The target is a DUF1330 domain-containing protein from Alphaproteobacteria.

Target sequence: MPAYLISQGTVKDPERMQAYRAAVVPLIAKFEGRYIVRRGKVEVLEGQHDGRSVTIHEFPSIEAIHAFWESPEYASIKDLRLGAADLDLWAVEGV

Starting minibinder: SEEDLKEEYLEAAARAYVKAMKTDDPEEKKRFARESLEYLEKLRGDPLLAFYEDYIKELERVLQ

Computed backbone of the complex, before any changes:
């Protein structure tokens, strides 16, 4: 079953976030993830949303997301974004 | 946007690189390595390629 890594965030340092995004792309691909929404604008149809853009990566499974997240390579890449953005990230299994 | 296009090229290159590293077929490996480098060539001169120096060296090694 596919799974989705969903993120929202506020960028504080755009250049460092660009570096983070460039560095993380090959690792996401290694775990067979891909963008399906890239910093998409949220349009509220009902209820409330805080206005932050949404990024979604699709992975082949929830286990693939965990393997990516827990990899030693990601630990190093994650440090690149320390202080450059406030991110919230979720993993959600699909159907 | 220009930033989105760069990320699309980097993603395409990375996906081709992963395919090149996974296959045991020498000719398929060269095809994917060439594909990966072709996407990276679209970013020639971009400072972001500094993050990909070892990656490019490995792809070039495959194509020797």
């Amino acid at each position: 079953m596919p799974a989705y890594l969903i993120s929202q965030g506020t960028v504080k340092d755009p250049e460092r976030m660009q570096a983070y995004r460039a560095a993380v792309v090959p690792l996401i691909a290694k775990f067979e993830g891909r963008y399906i929404v890239r910093r998409g604008k949220v349009e509220v149809l009902e209820g409330q949303h805080d206005g932050r853009s949404v990024t979604i990566h699709e992975f082949p499974s929830i286990e693939a997301i965990h393997a990516f997240w827990e990899s030693p390579e990601y630990a190093s890449i994650k440090d690149l974004r320390l202080g450059a953005a406030d991110l919230d990230l979720w993993a959600v299994e699909g159907v | 946007s220009e930033e989105d296009l760069k990320e699309e090229y980097l993603e395409a290159a990375a996906r081709a690189y992963v395919k090149a590293m996974k296959t045991d077929d020498p000719e398929e490996k060269k095809r994917f390595a060439r594909e990966s480098l072709e996407y990276l060539e679209k970013l020639r001169g971009d400072p972001l390629l500094a993050f990909y120096e070892d990656y490019i060296k490995e792809l070039e090694r495959v194509l020797q």

Every structure and outcome here is a computed prediction, with nothing measured at the bench.

Introduce V18P into the binder and what you get is a predicted decline in binding. Val18, in helix 1, rests against the target's Ala29 and Lys30, whereas proline finds no lasting partner. Binder Ala14 also loses target Pro26, although binder Phe51 gains Leu80. Proline may be distorting the helix. The starting design remains the running best.

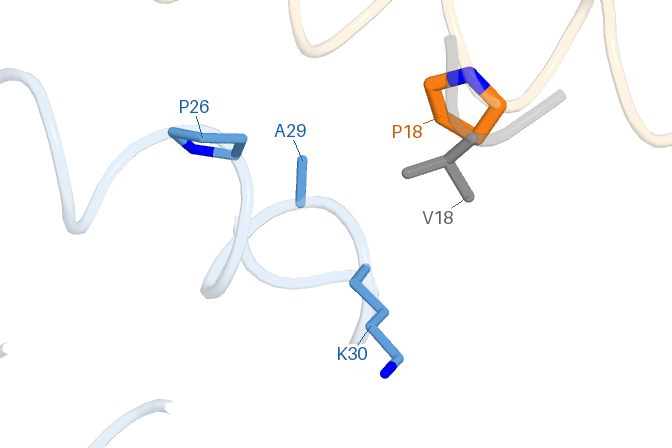
V18P beside target Pro26, Ala29 and Lys30, with the old side chain gray, the new one orange and the target's residues blue. In every panel, a dashed line is a polar contact in that particular model; the text counts only contacts that most of the models share.

The computed effect of L10M with E11I, both in helix 1, is strongly favorable. Met10 meets target Ala22 just as leucine does. Position 11 gives up a salt bridge to target Arg38 and a hydrogen bond to the backbone of Tyr35, and now nestles against both Val25 and Tyr35. That patch plausibly prefers a nonpolar side chain, though this mutant cannot divide the credit. Both substitutions carry forward.

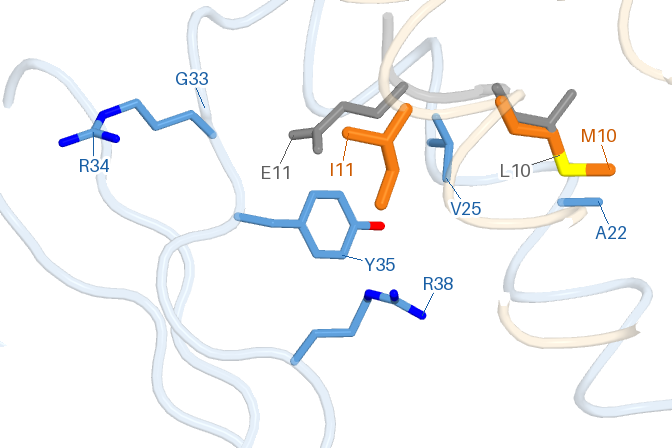
L10M and E11I with target Ala22, Val25, Tyr35 and Arg38.

The binder bearing L48M and F51Y, in helix 3, is predicted to engage the target less tightly than the running best does. Met48 keeps target Ala19 and Ala22 but loses Gln18, while Tyr51 keeps Ala23 and Leu80 but loses Ala19. Either loss of packing could be responsible, and neither substitution is kept.

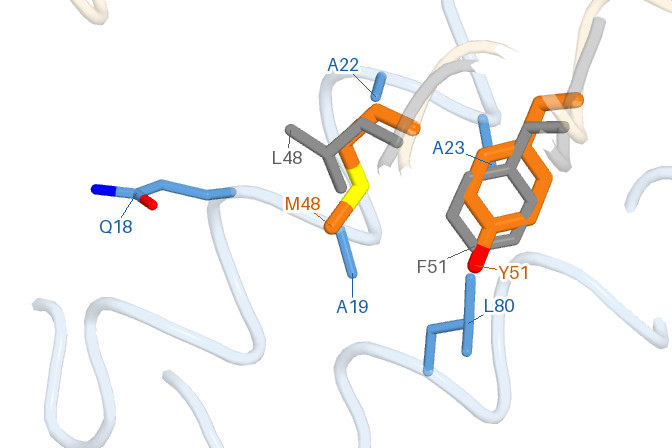
L48M and F51Y with target Gln18, Ala19, Ala22, Ala23 and Leu80.

The expected effect of E28A with L48K is that binding gets stronger. Position 28, in helix 2, has no stable contact with the target before or after. Lys48 lies against target Gln18 and Ala22, lacking leucine's contact with Ala19. These contacts do not explain the gain. The mutant becomes the running best.

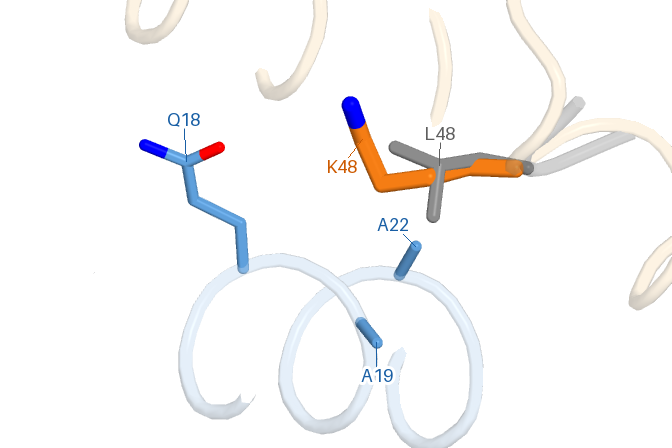
L48K near target Gln18, Ala19 and Ala22.

Introduce E7D and what you get is a steep decline in modelled binding. From helix 1, Glu7 forms salt bridges with target Arg21, Arg38 and Arg39, and also leans against Arg38. Aspartate keeps the bridges but loses that packing. Being one methylene shorter, it may lack the reach to fit well among the arginines. Glu7 stays.

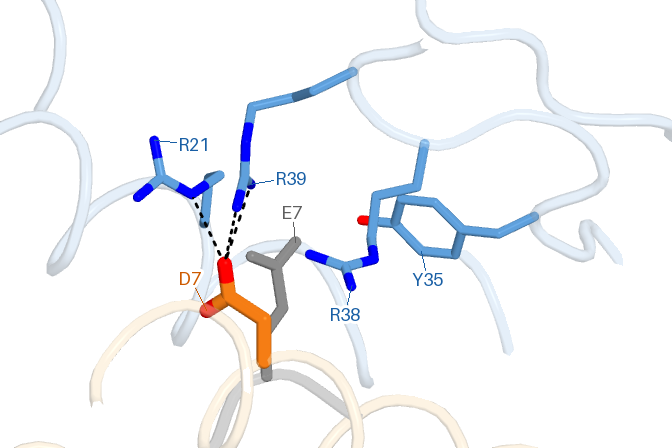
E7D among target Arg21, Arg38 and Arg39.

The predicted effect of I11E with K22G is severely detrimental. Glu11 recovers its polar links to target Tyr35 and Arg38 but loses Val25, and Gly22 abandons the salt bridge from helix 1 to target Glu32. Target Arg38 also loses its packing with binder Glu7 and its bridge to binder Glu8. Either substitution could be costly, and both are dropped.

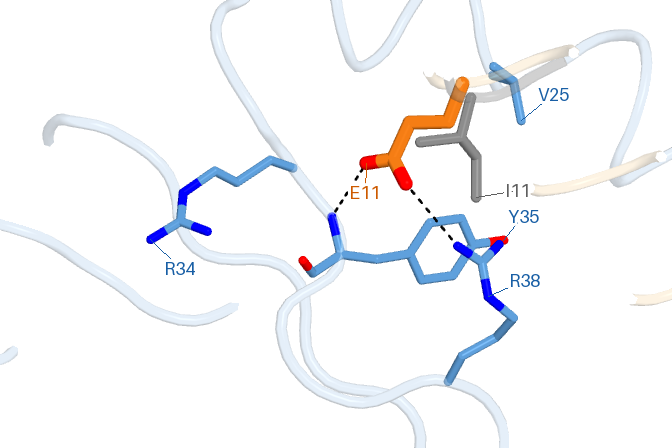
I11E with target Val25, Arg34, Tyr35 and Arg38.

The binder bearing I11E alone is computed to engage the target far less tightly than the running best does. The same contact changes recur around target Val25, Tyr35 and Arg38, so a large loss does not require K22G. Isoleucine's nonpolar packing appears to be worth more than glutamate's polar bonds, and Glu11 may also compete with neighboring acids for Arg38. Ile11 stays.

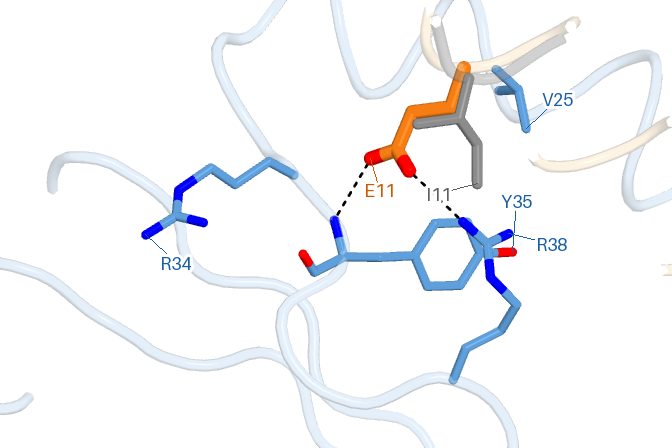
I11E on its own, facing target Val25, Tyr35 and Arg38.

The expected effect of D4E with E8R, early in helix 1, is that binding gets much weaker. Glu4 adds a salt bridge to target Arg38 while keeping the one to Arg39. Position 8, however, trades its bridge to Arg38 for a positive charge close beside it. Repulsion is a reasonable suspect, though the two changes are not separated. Neither is retained.

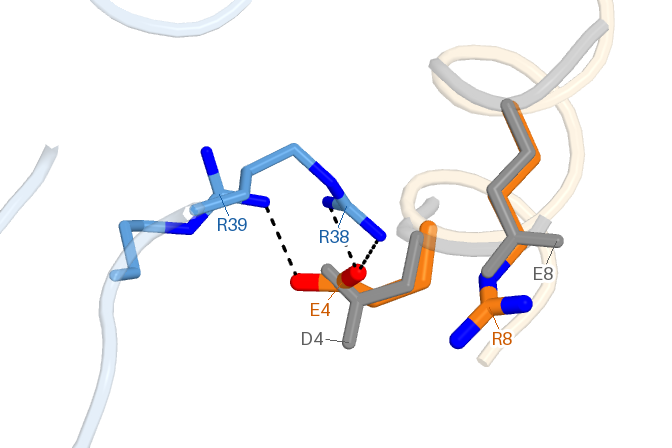
D4E and E8R beside target Arg38 and Arg39.

Introduce E3G and V18L together and predicted binding falls sharply. Gly3 loses the contact with target Gln18, and Leu18 touches target Glu32 in place of Ala29. Binder Tyr17 picks up Ala29, but binder Ala14 and Tyr52 lose their packing against Val25 and Ala22, respectively. Such scattered changes suggest that the binder sits slightly differently. The running best stands.

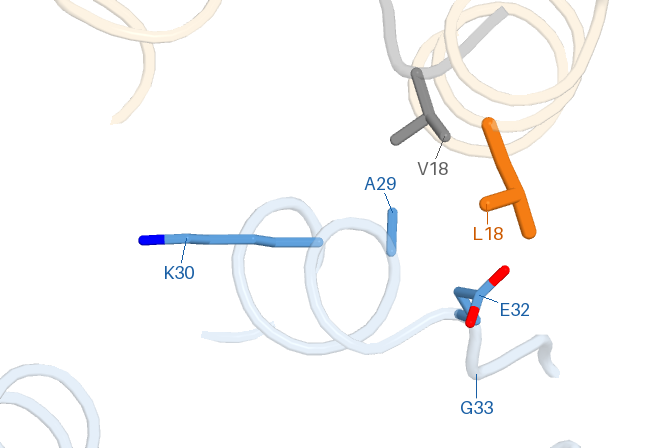
V18L near target Ala29, Lys30 and Glu32.

The modelled effect of F51V with Y55A is highly unfavorable. Phe51 spans target Ala19, Ala23 and Leu80, of which valine reaches only Ala23. Ala55 gives up tyrosine's contacts with target Pro26 and Lys30, and binder Tyr52 stops packing against Ala22. Removing two aromatic rings probably leaves helix 3 too little bulk to cover the target helix. Both rings stay.

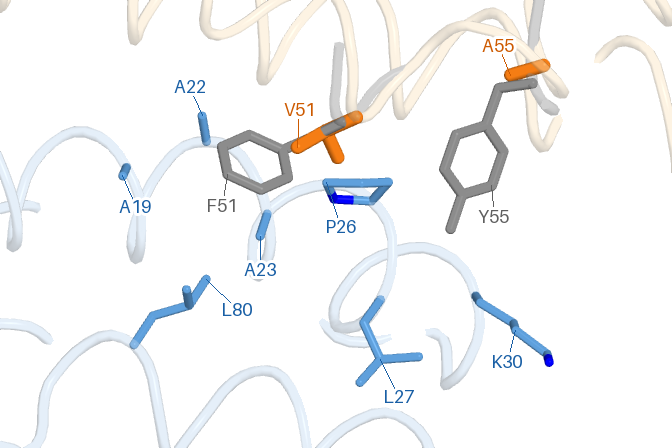
F51V and Y55A with target Ala19, Ala23, Pro26, Lys30 and Leu80.

The binder bearing I11D and F51W is predicted to hold the target much less tightly than the running best does. Asp11 keeps target Tyr35 but loses Val25, while Trp51 exchanges target Ala19 for Ala22 and retains Ala23 and Leu80. The acid at position 11 echoes I11E, but tryptophan's share of the loss is unknown. The mutant is set aside.

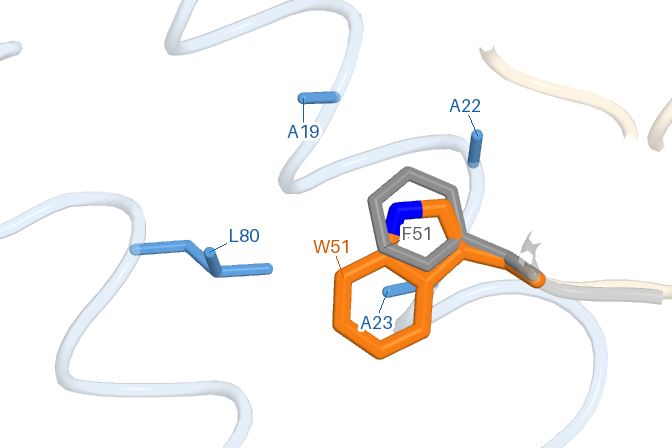
F51W against target Ala19, Ala22, Ala23 and Leu80.

The expected effect of Y17R with F51L is that binding gets weaker. Tyr17, in helix 1, touches target Lys30, whereas arginine makes no persistent contact, perhaps because both are positively charged. Leu51 reaches target Ala22 and Ala23 but misses Ala19 and Leu80. Either change could matter, and neither carries forward.

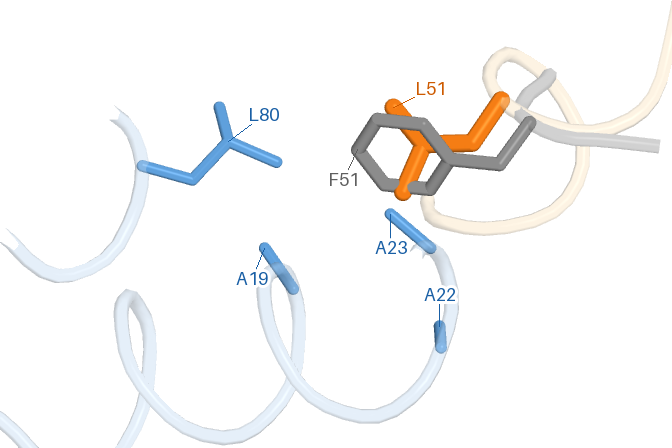
F51L against target Ala19, Ala22, Ala23 and Leu80.

Introduce E7Y and what you get is a large decline in computed binding. Tyrosine lies against target Arg21, Val25 and Arg38 and hydrogen-bonds to Tyr35, but all of glutamate's salt bridges disappear. Taken with E7D, this suggests that the position needs both negative charge and sufficient length. Glu7 is kept.

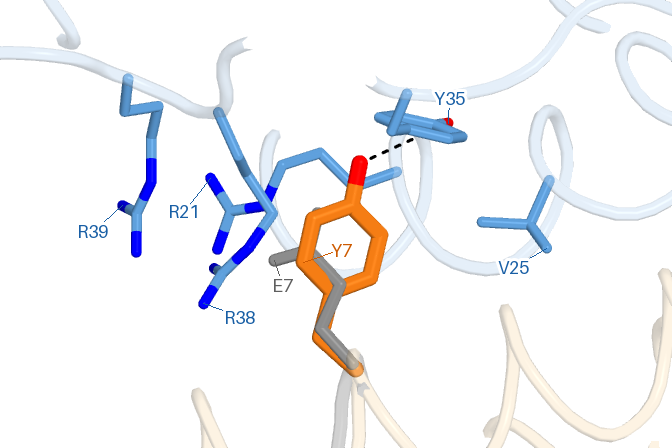
E7Y among target Arg21, Val25, Tyr35, Arg38 and Arg39.

The predicted effect of I11E with K48L is detrimental. Glu11 again swaps target Val25 for polar bonds to Tyr35 and Arg38. Leu48 touches target Gln18 and Ala22 as lysine does, and binder Arg15 gains target Arg34. The loss is milder than with I11E alone, a reason for caution in crediting Lys48 with the earlier gain. The running best is unchanged.

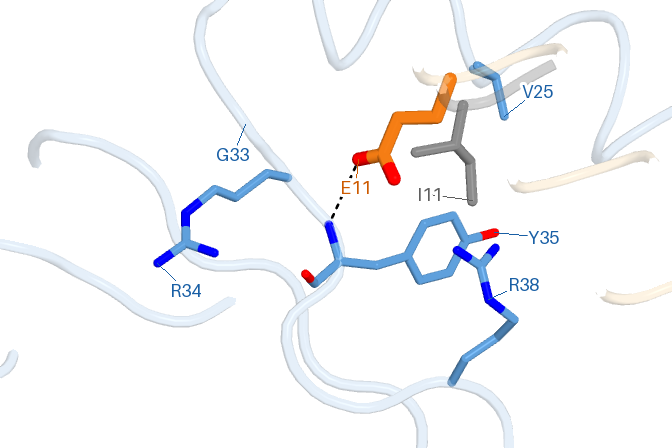
I11E with target Val25, Gly33, Arg34, Tyr35 and Arg38.

The binder bearing V18W is modelled to engage the target more tightly than the running best does. Valine here touches only target Ala29. Tryptophan covers both Ala29 and Lys30 and adds a hydrogen bond to the backbone of Pro26. Its broad ring and NH donor together seem to suit this stretch of target helix. This mutant becomes the running best.

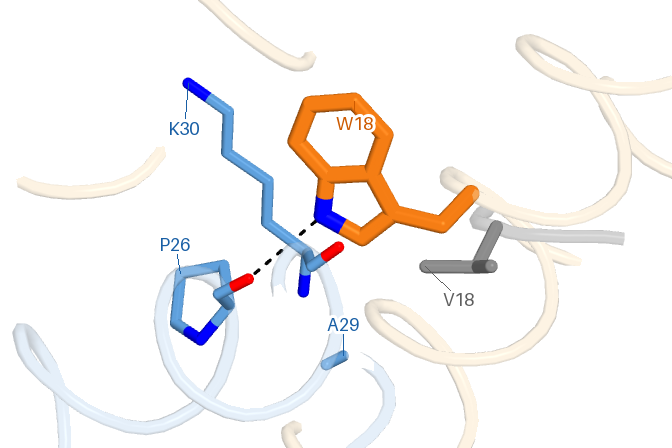
V18W beside target Pro26, Ala29 and Lys30.

The expected effect of W18E with K22D is that binding gets far weaker. The mutant cannot be placed reliably on the target, so its contacts are unknown. It removes the ring that covers target Ala29 and Lys30 and reverses the charge that pairs with target Glu32, either of which could undermine this end of the interface. Both substitutions are discarded.

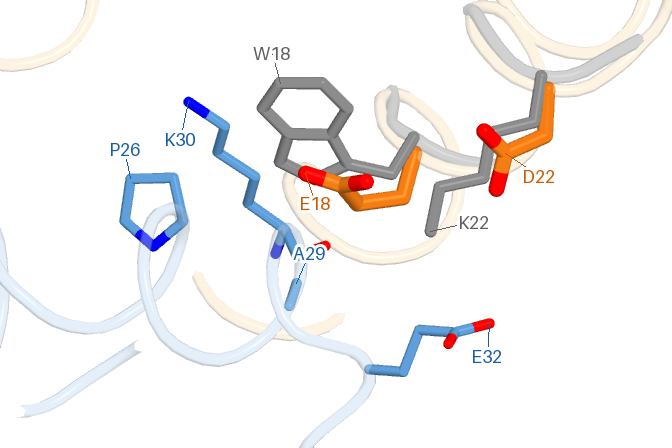
W18E and K22D, laid onto the earlier design's pose, near target Pro26, Ala29, Lys30 and Glu32.

Introduce W18V with F51V and the result is a sharp drop in predicted binding. Val18 retains only target Ala29, Val51 retains only target Ala23, and binder Glu7 loses its bridge to Arg21. The drop is larger than the gain from V18W, which suggests that shrinking Phe51 has a cost of its own. Trp18 and Phe51 stay.

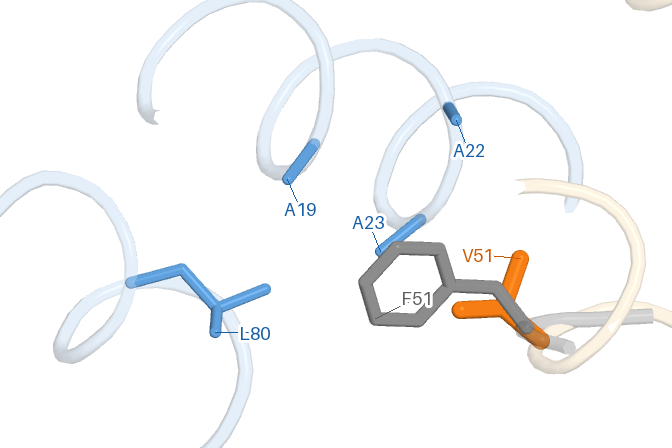
F51V against target Ala19, Ala22, Ala23 and Leu80.

The computed effect of Y52L, in helix 3, is strongly detrimental. Tyr52 rests on target Ala22 and Pro26 and hydrogen-bonds to the Ala22 backbone, and leucine holds none of these contacts. Binder Lys48 also loses Gln18 and Ala22, and binder Glu7 loses Arg21, although binder Glu3 gains a hydrogen bond to Gln18. The tyrosine may help seat the surrounding interface, and it is kept.

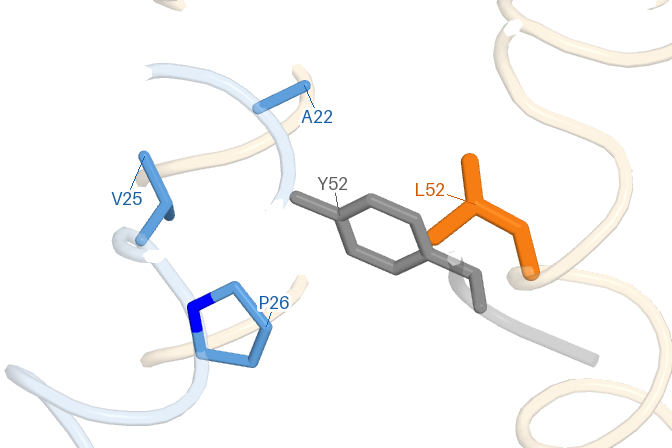
Y52L near target Ala22, Val25 and Pro26.

The best design overall is the V18W mutant, which also carries L10M, E11I, E28A and L48K. It is predicted to bind far better than the starting design, and its interface is modelled with confidence.

Final sequence: SEEDLKEEYMIAAARAYWKAMKTDDPEAKKRFARESLEYLEKLRGDPKLAFYEDYIKELERVLQ

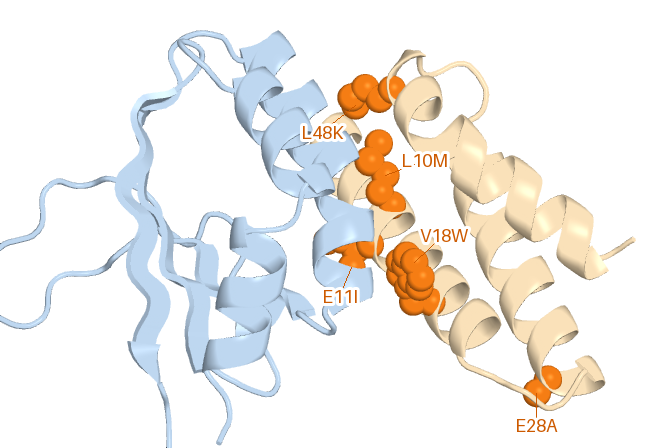
The whole final complex, with the target pale blue, the binder pale orange and the side chains that differ from the start as orange spheres.

The predictions favor a binder that pairs an acidic patch with broad nonpolar packing. On helix 1, Asp4, Glu7 and Glu8 face the target's cluster of Arg21, Arg38 and Arg39, with glutamate preferred at position 7. Position 11 favors nonpolar isoleucine against target Val25 and Tyr35. Position 18 favors tryptophan, which covers target Ala29 and Lys30 and bonds to the Pro26 backbone. Binder Lys22 pairs with target Glu32, though its worth is never tested alone. On helix 3, the favored side chains are aromatic: Phe51 across target Ala19, Ala23 and Leu80, Tyr52 on Ala22 and Pro26, and Tyr55 on Pro26, with the clearest evidence for Tyr52.

The predictions argue against an acid at binder position 11, a shorter or uncharged residue at 7, proline at 18 and leucine at 52. Less directly, from paired substitutions, they also disfavor a positive charge beside target Arg38, acids at binder positions 18 and 22, and small side chains at 51 and 55.